Substitutions in a minibinder against a bacterial DUF3791 domain-containing protein

Target, a DUF3791 domain-containing protein: MEANKILLQRKFARIIESLAKEAHITEEEAMGLFYTSKTYQLISQGISDLHCYADGYLVDELMLEYHLKKDIGYY

Starting binder: SSRIRIYLLVLLHMIRELAEEYGLDEESVERLVRFVEEFSRNSPEFTRGSIESAYREFEEGVGEVIAEVRARRAQ

Predicted starting complex, target first:
């Protein structure tokens, strides 16, 4: 177990919380979407240093993957 | 507040994945779960500094469990 895996868990918690807020879904639903997402799979495989991307970028990628819309108007 | 709850659920998910990846026995899983439970029980009392100390202690405990499992497998 590498120390980076544990640090990623803090990041995952932030991403899940933001996804739930931005998509207006429950935290349980956001966890399910996150752990089944291509974004999570790529981060887990160490692809393209995605773990270094800002939380907001990764939340936007998740929103796009699932065709979800932000509540503050059009993006 | 919900960030800490999400983080605890994320940590429990990580423990499940570690158990599968490293073939952790029930005792090792219980040790990891007790770390999460201790963190959860103490979280209302945490200052910013104590939260960081609790995370570090958890990370070290996880590392020790994994090292023990790897040592057993090498035999």

All structures and outcomes here come from computed predictions of the interface, not from measurements.

Trial 1. H13V and Y55D made no real difference to predicted binding, so the starting design was retained. In the binder's first helix, V13 lay against target Y35 as histidine had. In its third helix, Y55 had rested on target R10; D55 formed a salt bridge with that arginine and also touched target I6. Binder E52 lost its own bridge to R10, so one charge pair may simply have replaced another.

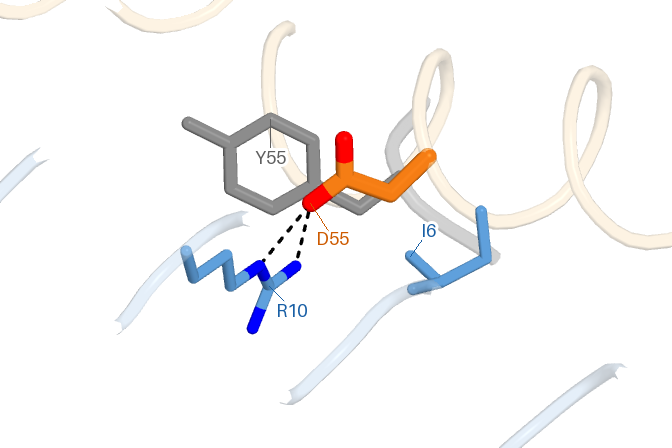
Y55D beside target I6 and R10, with the old side chain in gray, the new one in orange and target residues in blue. The close-ups each come from a single predicted structure, whose polar contacts are dashed; the description keeps to bonds found in a majority of the models.

Trial 2. After V10I and E59I, the binder was predicted to bind far more loosely than the starting design. Binder V10 had sat against target Q9 and A13, and E59, on the third helix, against target I6. The variant could not be placed reliably, leaving its contacts unknown. Isoleucine may have crowded the spot beside A13, but either substitution could have been responsible.

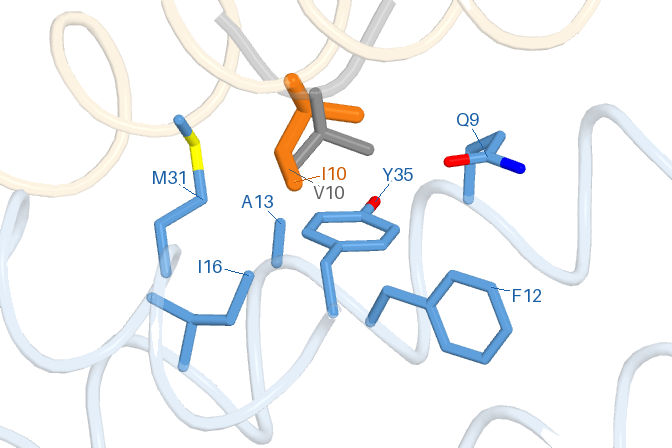
V10I among target Q9, F12, A13, I16, M31 and Y35.

Trial 3. Binding after H13N, M14F and V33S improved in the prediction, and all three were carried forward. Binder N13 stayed against target Y35, while S33, in the second helix, had no lasting target contact, like the valine before it. F14 kept methionine's contacts with target I6 and Q9 and exchanged M1 for K5. Binder I6 also reached target M31, although binder R3 lost its salt bridge to target E17. A rigid aromatic ring plausibly covered target I6 and the neighboring side-chain carbons better than methionine did, but M14F was never tested alone.

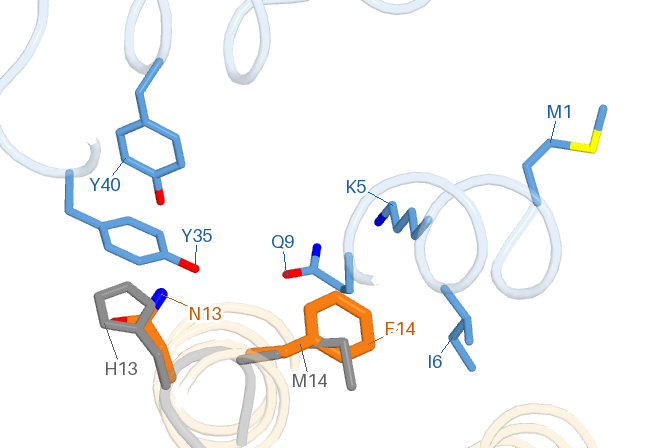
M14F and H13N with target M1, K5, I6, Q9, Y35 and Y40.

Trial 4. Under I6M and E59F, computed affinity fell far below that of the best design so far. Binder I6 had occupied a hydrophobic patch formed by target I16 and M31, and E59 had touched target A3 and I6. No dependable arrangement emerged for the variant. Flexible methionine may have fitted the patch less well than branched isoleucine, or phenylalanine may have been too bulky at position 59.

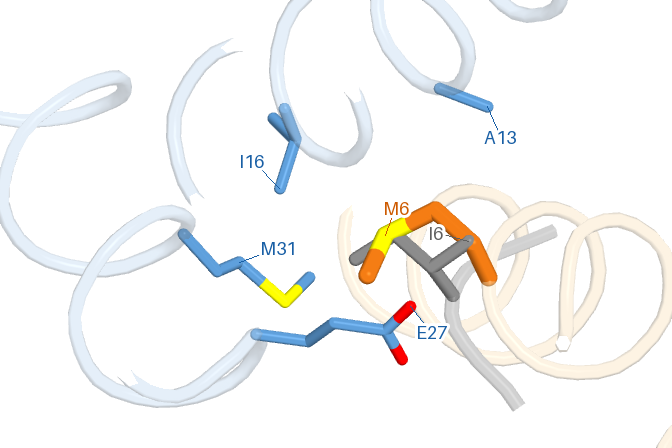
I6M near target A13, I16, E27 and M31.

Trial 5. With E52D and V62A set against the best design so far, the predicted advantage went to the variant, and both substitutions were kept. On the binder's third helix, the shorter D52 preserved the salt bridge to target R10 while giving up glutamate's packing against it. V62 had only grazed target E2 and I6, whereas A62 settled against target M1. Binder F14 also gained M1, and binder R3 recovered its bridge to target E17. The smaller side chains may have let the helices seat more comfortably.

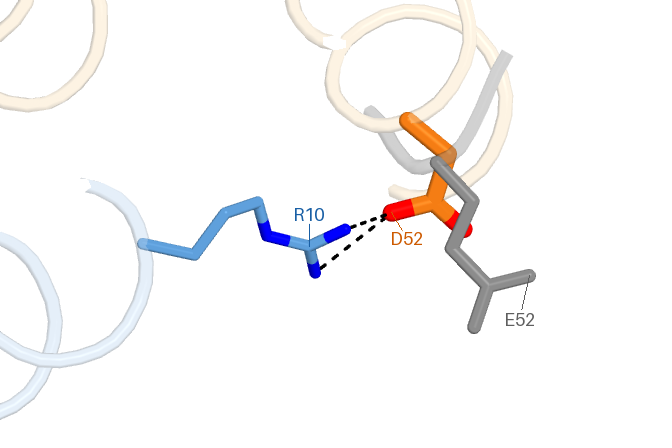
E52D next to target R10.

Trial 6. Introducing Y55M and R70E gave much looser modelled binding, and the trial 5 design remained the best so far. Binder M55 touched the same target residues as tyrosine had, I6, Q9 and R10, and position 70 made no consistent contact in either form. Binder Y7 lost its hydrogen bond to target E17, but the contacts hardly explained so large a drop. Losing the ring or reversing a charge may have mattered.

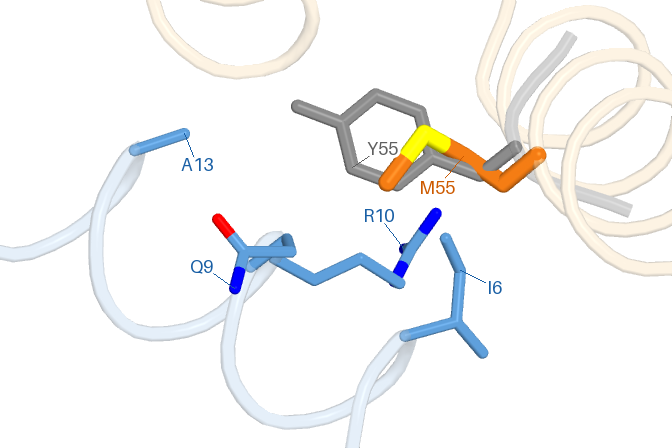
Y55M with target I6, Q9, R10 and A13.

Trial 7. F14I, R16Q and Y22V made the predicted binding far worse than that of the best design so far. Along the binder's first helix, F14 had covered target M1, K5, I6 and Q9, R16 had hydrogen-bonded to target Y40, and Y22 had brushed the target's N-terminal end. The variant's placement was too uncertain to assign contacts. All three replacements were smaller, so lost reach and coverage were a reasonable guess.

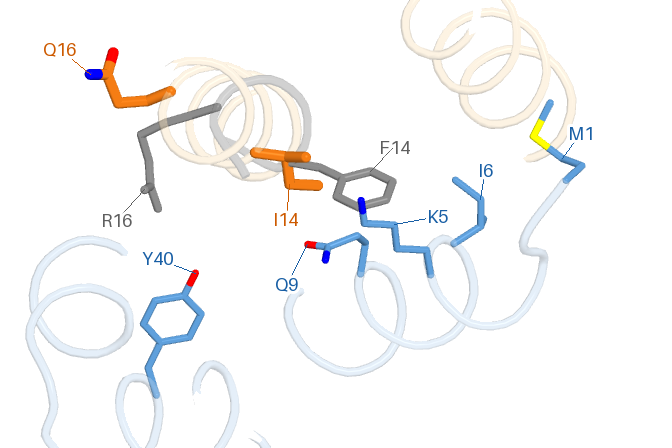
F14I and R16Q with target M1, K5, I6, Q9 and Y40.

Trial 8. After F14G and P44E, the binder was expected to hold on much more loosely than the best design so far. Glycine reduced the broad footprint of binder F14 to a faint contact with target Q9, and the bond from binder R16 to target Y40 disappeared. Loop position 44 stayed out of the interface. Removing the ring seemed the likelier cause, especially as glycine also tends to destabilize helices, although P44E could not be excluded.

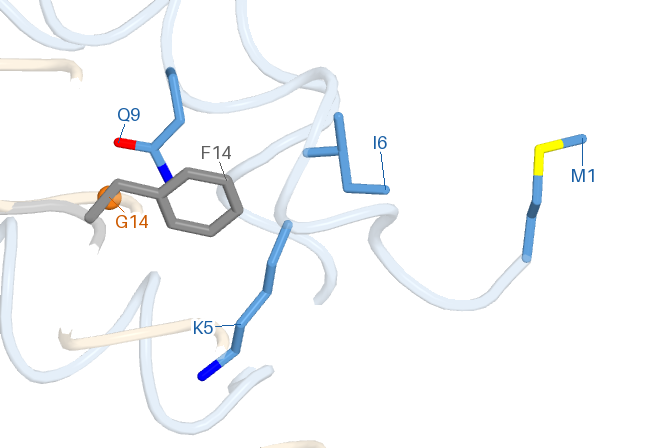
F14G beside target M1, K5, I6 and Q9.

Trial 9. Predicted binding after N13R and Y55F was reduced relative to the best design so far. Binder R13 kept the contact with target Y35, added M31 and hydrogen-bonded to Y40, while F55 retained tyrosine's partners. However, binder Y7, R16 and E17 lost their hydrogen bonds to target E17, Y40 and Q9, respectively. The new arginine may have displaced its neighbors from a polar network worth more than the contacts it added.

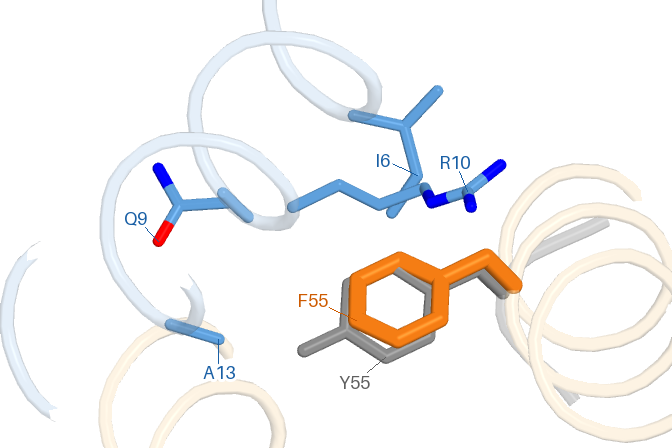
Y55F near target I6, Q9, R10 and A13.

Trial 10. Under R3F and Y55N, modelled affinity dropped sharply from that of the best design so far. Near the start of the binder's first helix, F3 lay across target A13, R14 and E17 but could not replace arginine's salt bridge to that glutamate. N55 only skimmed target R10, where tyrosine had spanned I6, Q9 and R10. Both losses probably counted; unlike the similarly small aspartate in trial 1, asparagine offered R10 no charge in compensation.

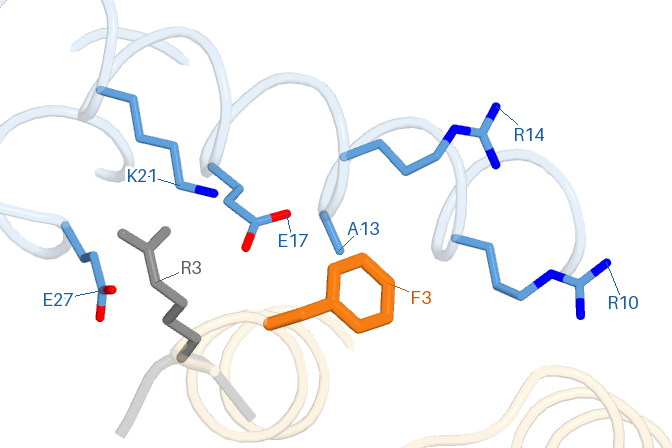
R3F with target R10, A13, R14, E17, K21 and E27.

Trial 11. Comparing Y7V, N13I and I51D with the best design so far, the prediction strongly favored the existing design. Binder Y7 had rested on target A13 and hydrogen-bonded to target E17; valine scarcely reached the first and lost the second. I13 still met target Y35, and position 51 remained at the fringe of target R10. Binder R16 and E17 also lost hydrogen bonds to target Y40 and Q9, suggesting that polar contacts had suffered along much of the first helix.

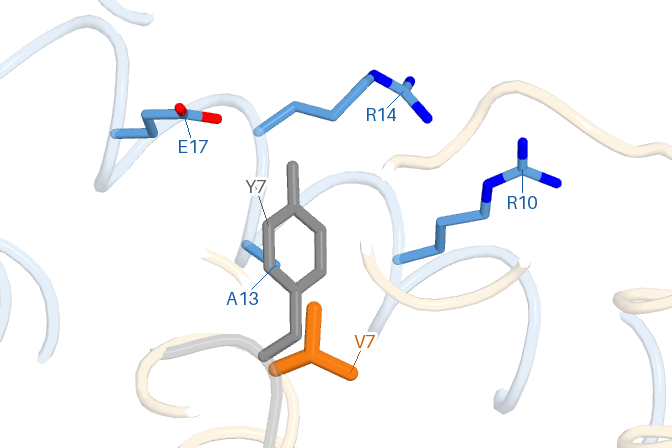
Y7V beside target R10, A13, R14 and E17.

Trial 12. Introducing A62V and G63D led to looser predicted binding than in the best design so far. Restoring valine at binder position 62 removed alanine's contact with target M1, and binder E59 lost M1 too. Position 63 did not engage the target before or after. This fitted the idea from trial 5 that a small residue let the third helix approach M1, although neither trial changed position 62 alone.

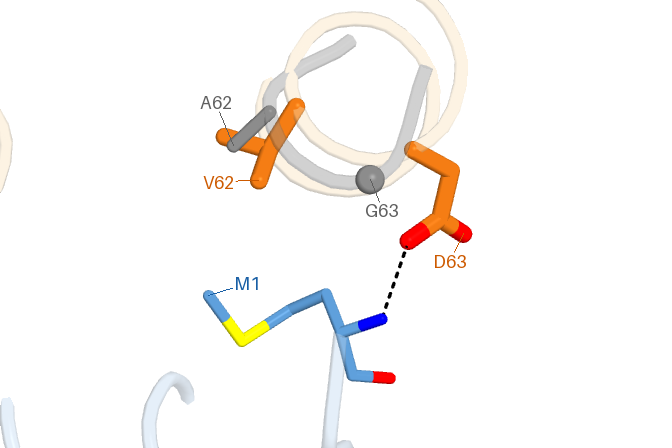
A62V and G63D near target M1.

Trial 13. I6L, T47V and Y55F made the binder bind worse, by prediction, than the best design so far. Binder L6 kept isoleucine's contacts with target I16, E27 and M31 and added target E17, which lost its hydrogen bond to binder Y7. F55 met the same residues as tyrosine, and loop position 47 remained uninvolved. Trial 9 shared both Y55F and the loss of that bond, hinting at a role for the hydroxyl of Y55, though leucine's different shape could also have contributed.

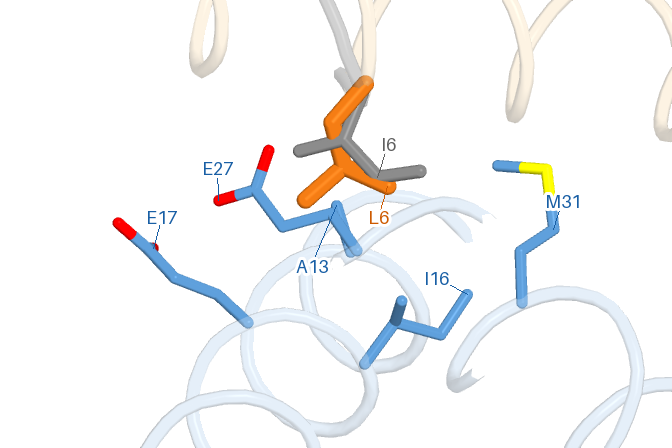
I6L among target A13, I16, E17, E27 and M31.

Trial 14. After I6R and Y22D, computed binding was far looser than for the best design so far, with no trustworthy model of the complex. Binder I6 had nestled against target I16, E27 and M31, whereas Y22 had made only glancing contacts. Despite the nearby glutamate, a long, charged arginine probably suited the hydrophobic part of that patch poorly. Aspartate at position 22 may also have weakened the helix.

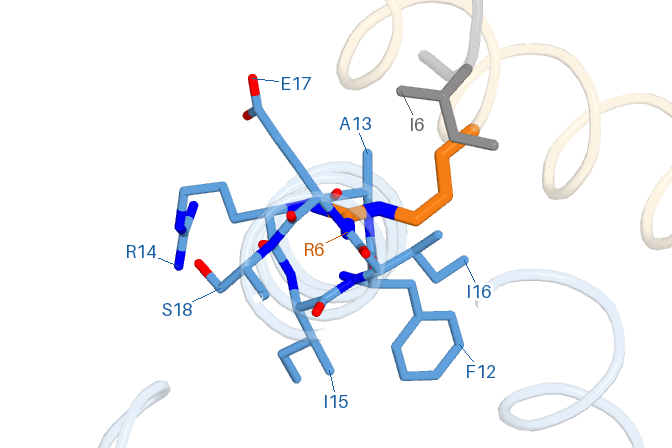
I6R, overlaid on the earlier design's pose, with target residues F12 through S18.

Trial 15. Binding after I6H, V10K and D52Q was predicted to be greatly reduced from the best design so far, and the variant found no convincing position on the target. The substitutions put polar groups where binder I6 had met target I16 and M31 and where V10 had met Q9 and A13. They also removed the charge that paired with target R10. Any of these could have accounted for the decline.

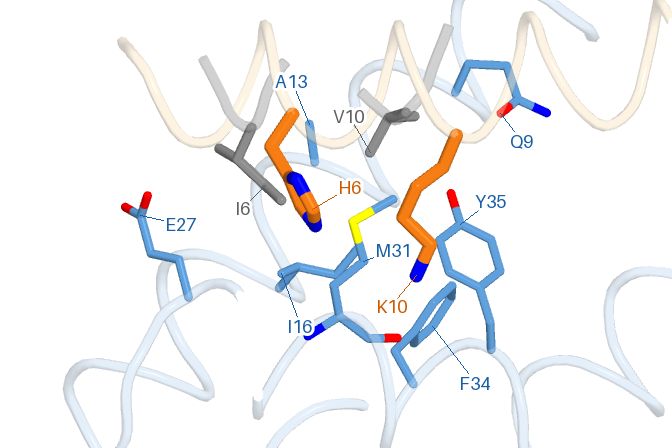
V10K and I6H, overlaid on the earlier design's pose, with target Q9, A13, I16, E27, M31, F34 and Y35.

Trial 16. Under L18I and Y22W, expected affinity went down from that of the best design so far. Binder I18 stayed against target M1, and W22 turned tyrosine's light contact with M1 into packing. Yet binder R16 lost its hydrogen bond to target Y40, and binder E17 lost both its bond to Q9 and its packing on Y40. The changes around M1 may have shifted the helix at the expense of those contacts.

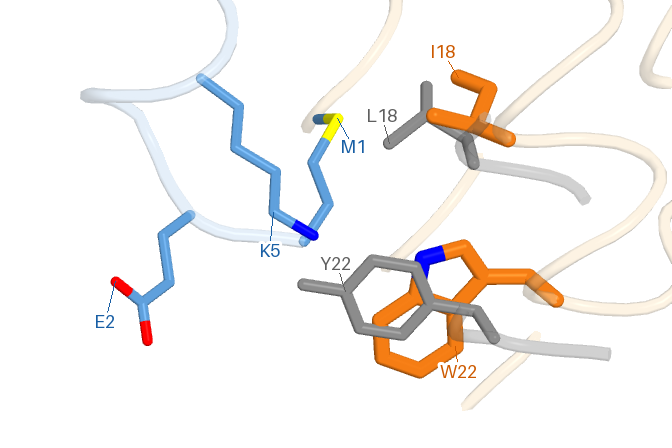
Y22W and L18I near target M1, E2 and K5.

The best design overall came from trial 5. It carried H13N, M14F, V33S, E52D and V62A, and was predicted to bind far better than the start, with a confidently modelled interface.

Final binder: SSRIRIYLLVLLNFIRELAEEYGLDEESVERLSRFVEEFSRNSPEFTRGSIDSAYREFEEGAGEVIAEVRARRAQ

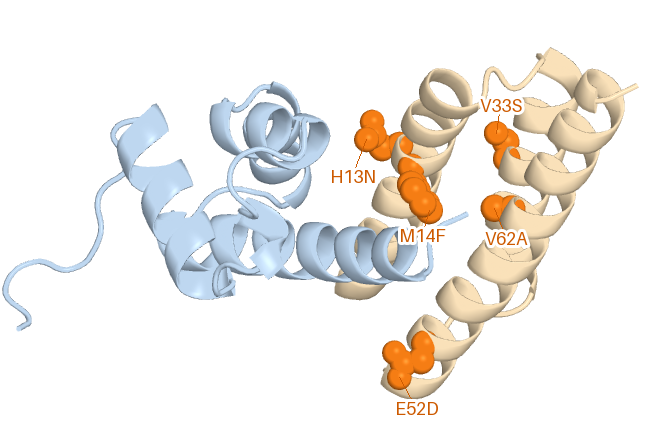
The whole final complex, with the target in pale blue, the binder in pale orange and side chains that differ from the start as orange spheres.

The predictions favored a first helix with a nonpolar center: binder I6 and L9 on the patch around target M31, a compact V10 against Q9 and A13, and an aromatic F14 over target M1, K5, I6 and Q9. Polar contacts bordered it. Binder R3 and Y7 engaged target E17, binder R16 and E17 hydrogen-bonded to target Y40, and binder R5 and E21 paired with target E28 and K5. On the third helix, the favored combination was a short acid at position 52 for target R10, tyrosine at 55 and a small residue at 62 beside target M1.

The predictions disfavored variants that replaced binder I6, even with leucine or methionine, enlarged V10, shrank Y7 or F14, or made E59 hydrophobic. Replacing Y55 was tolerated only in the variant where aspartate paired with target R10, and extra packing did not pay where the hydrogen bonds to target Y40 and Q9 were disturbed. Because every trial combined substitutions, these preferences for individual positions remained inferences.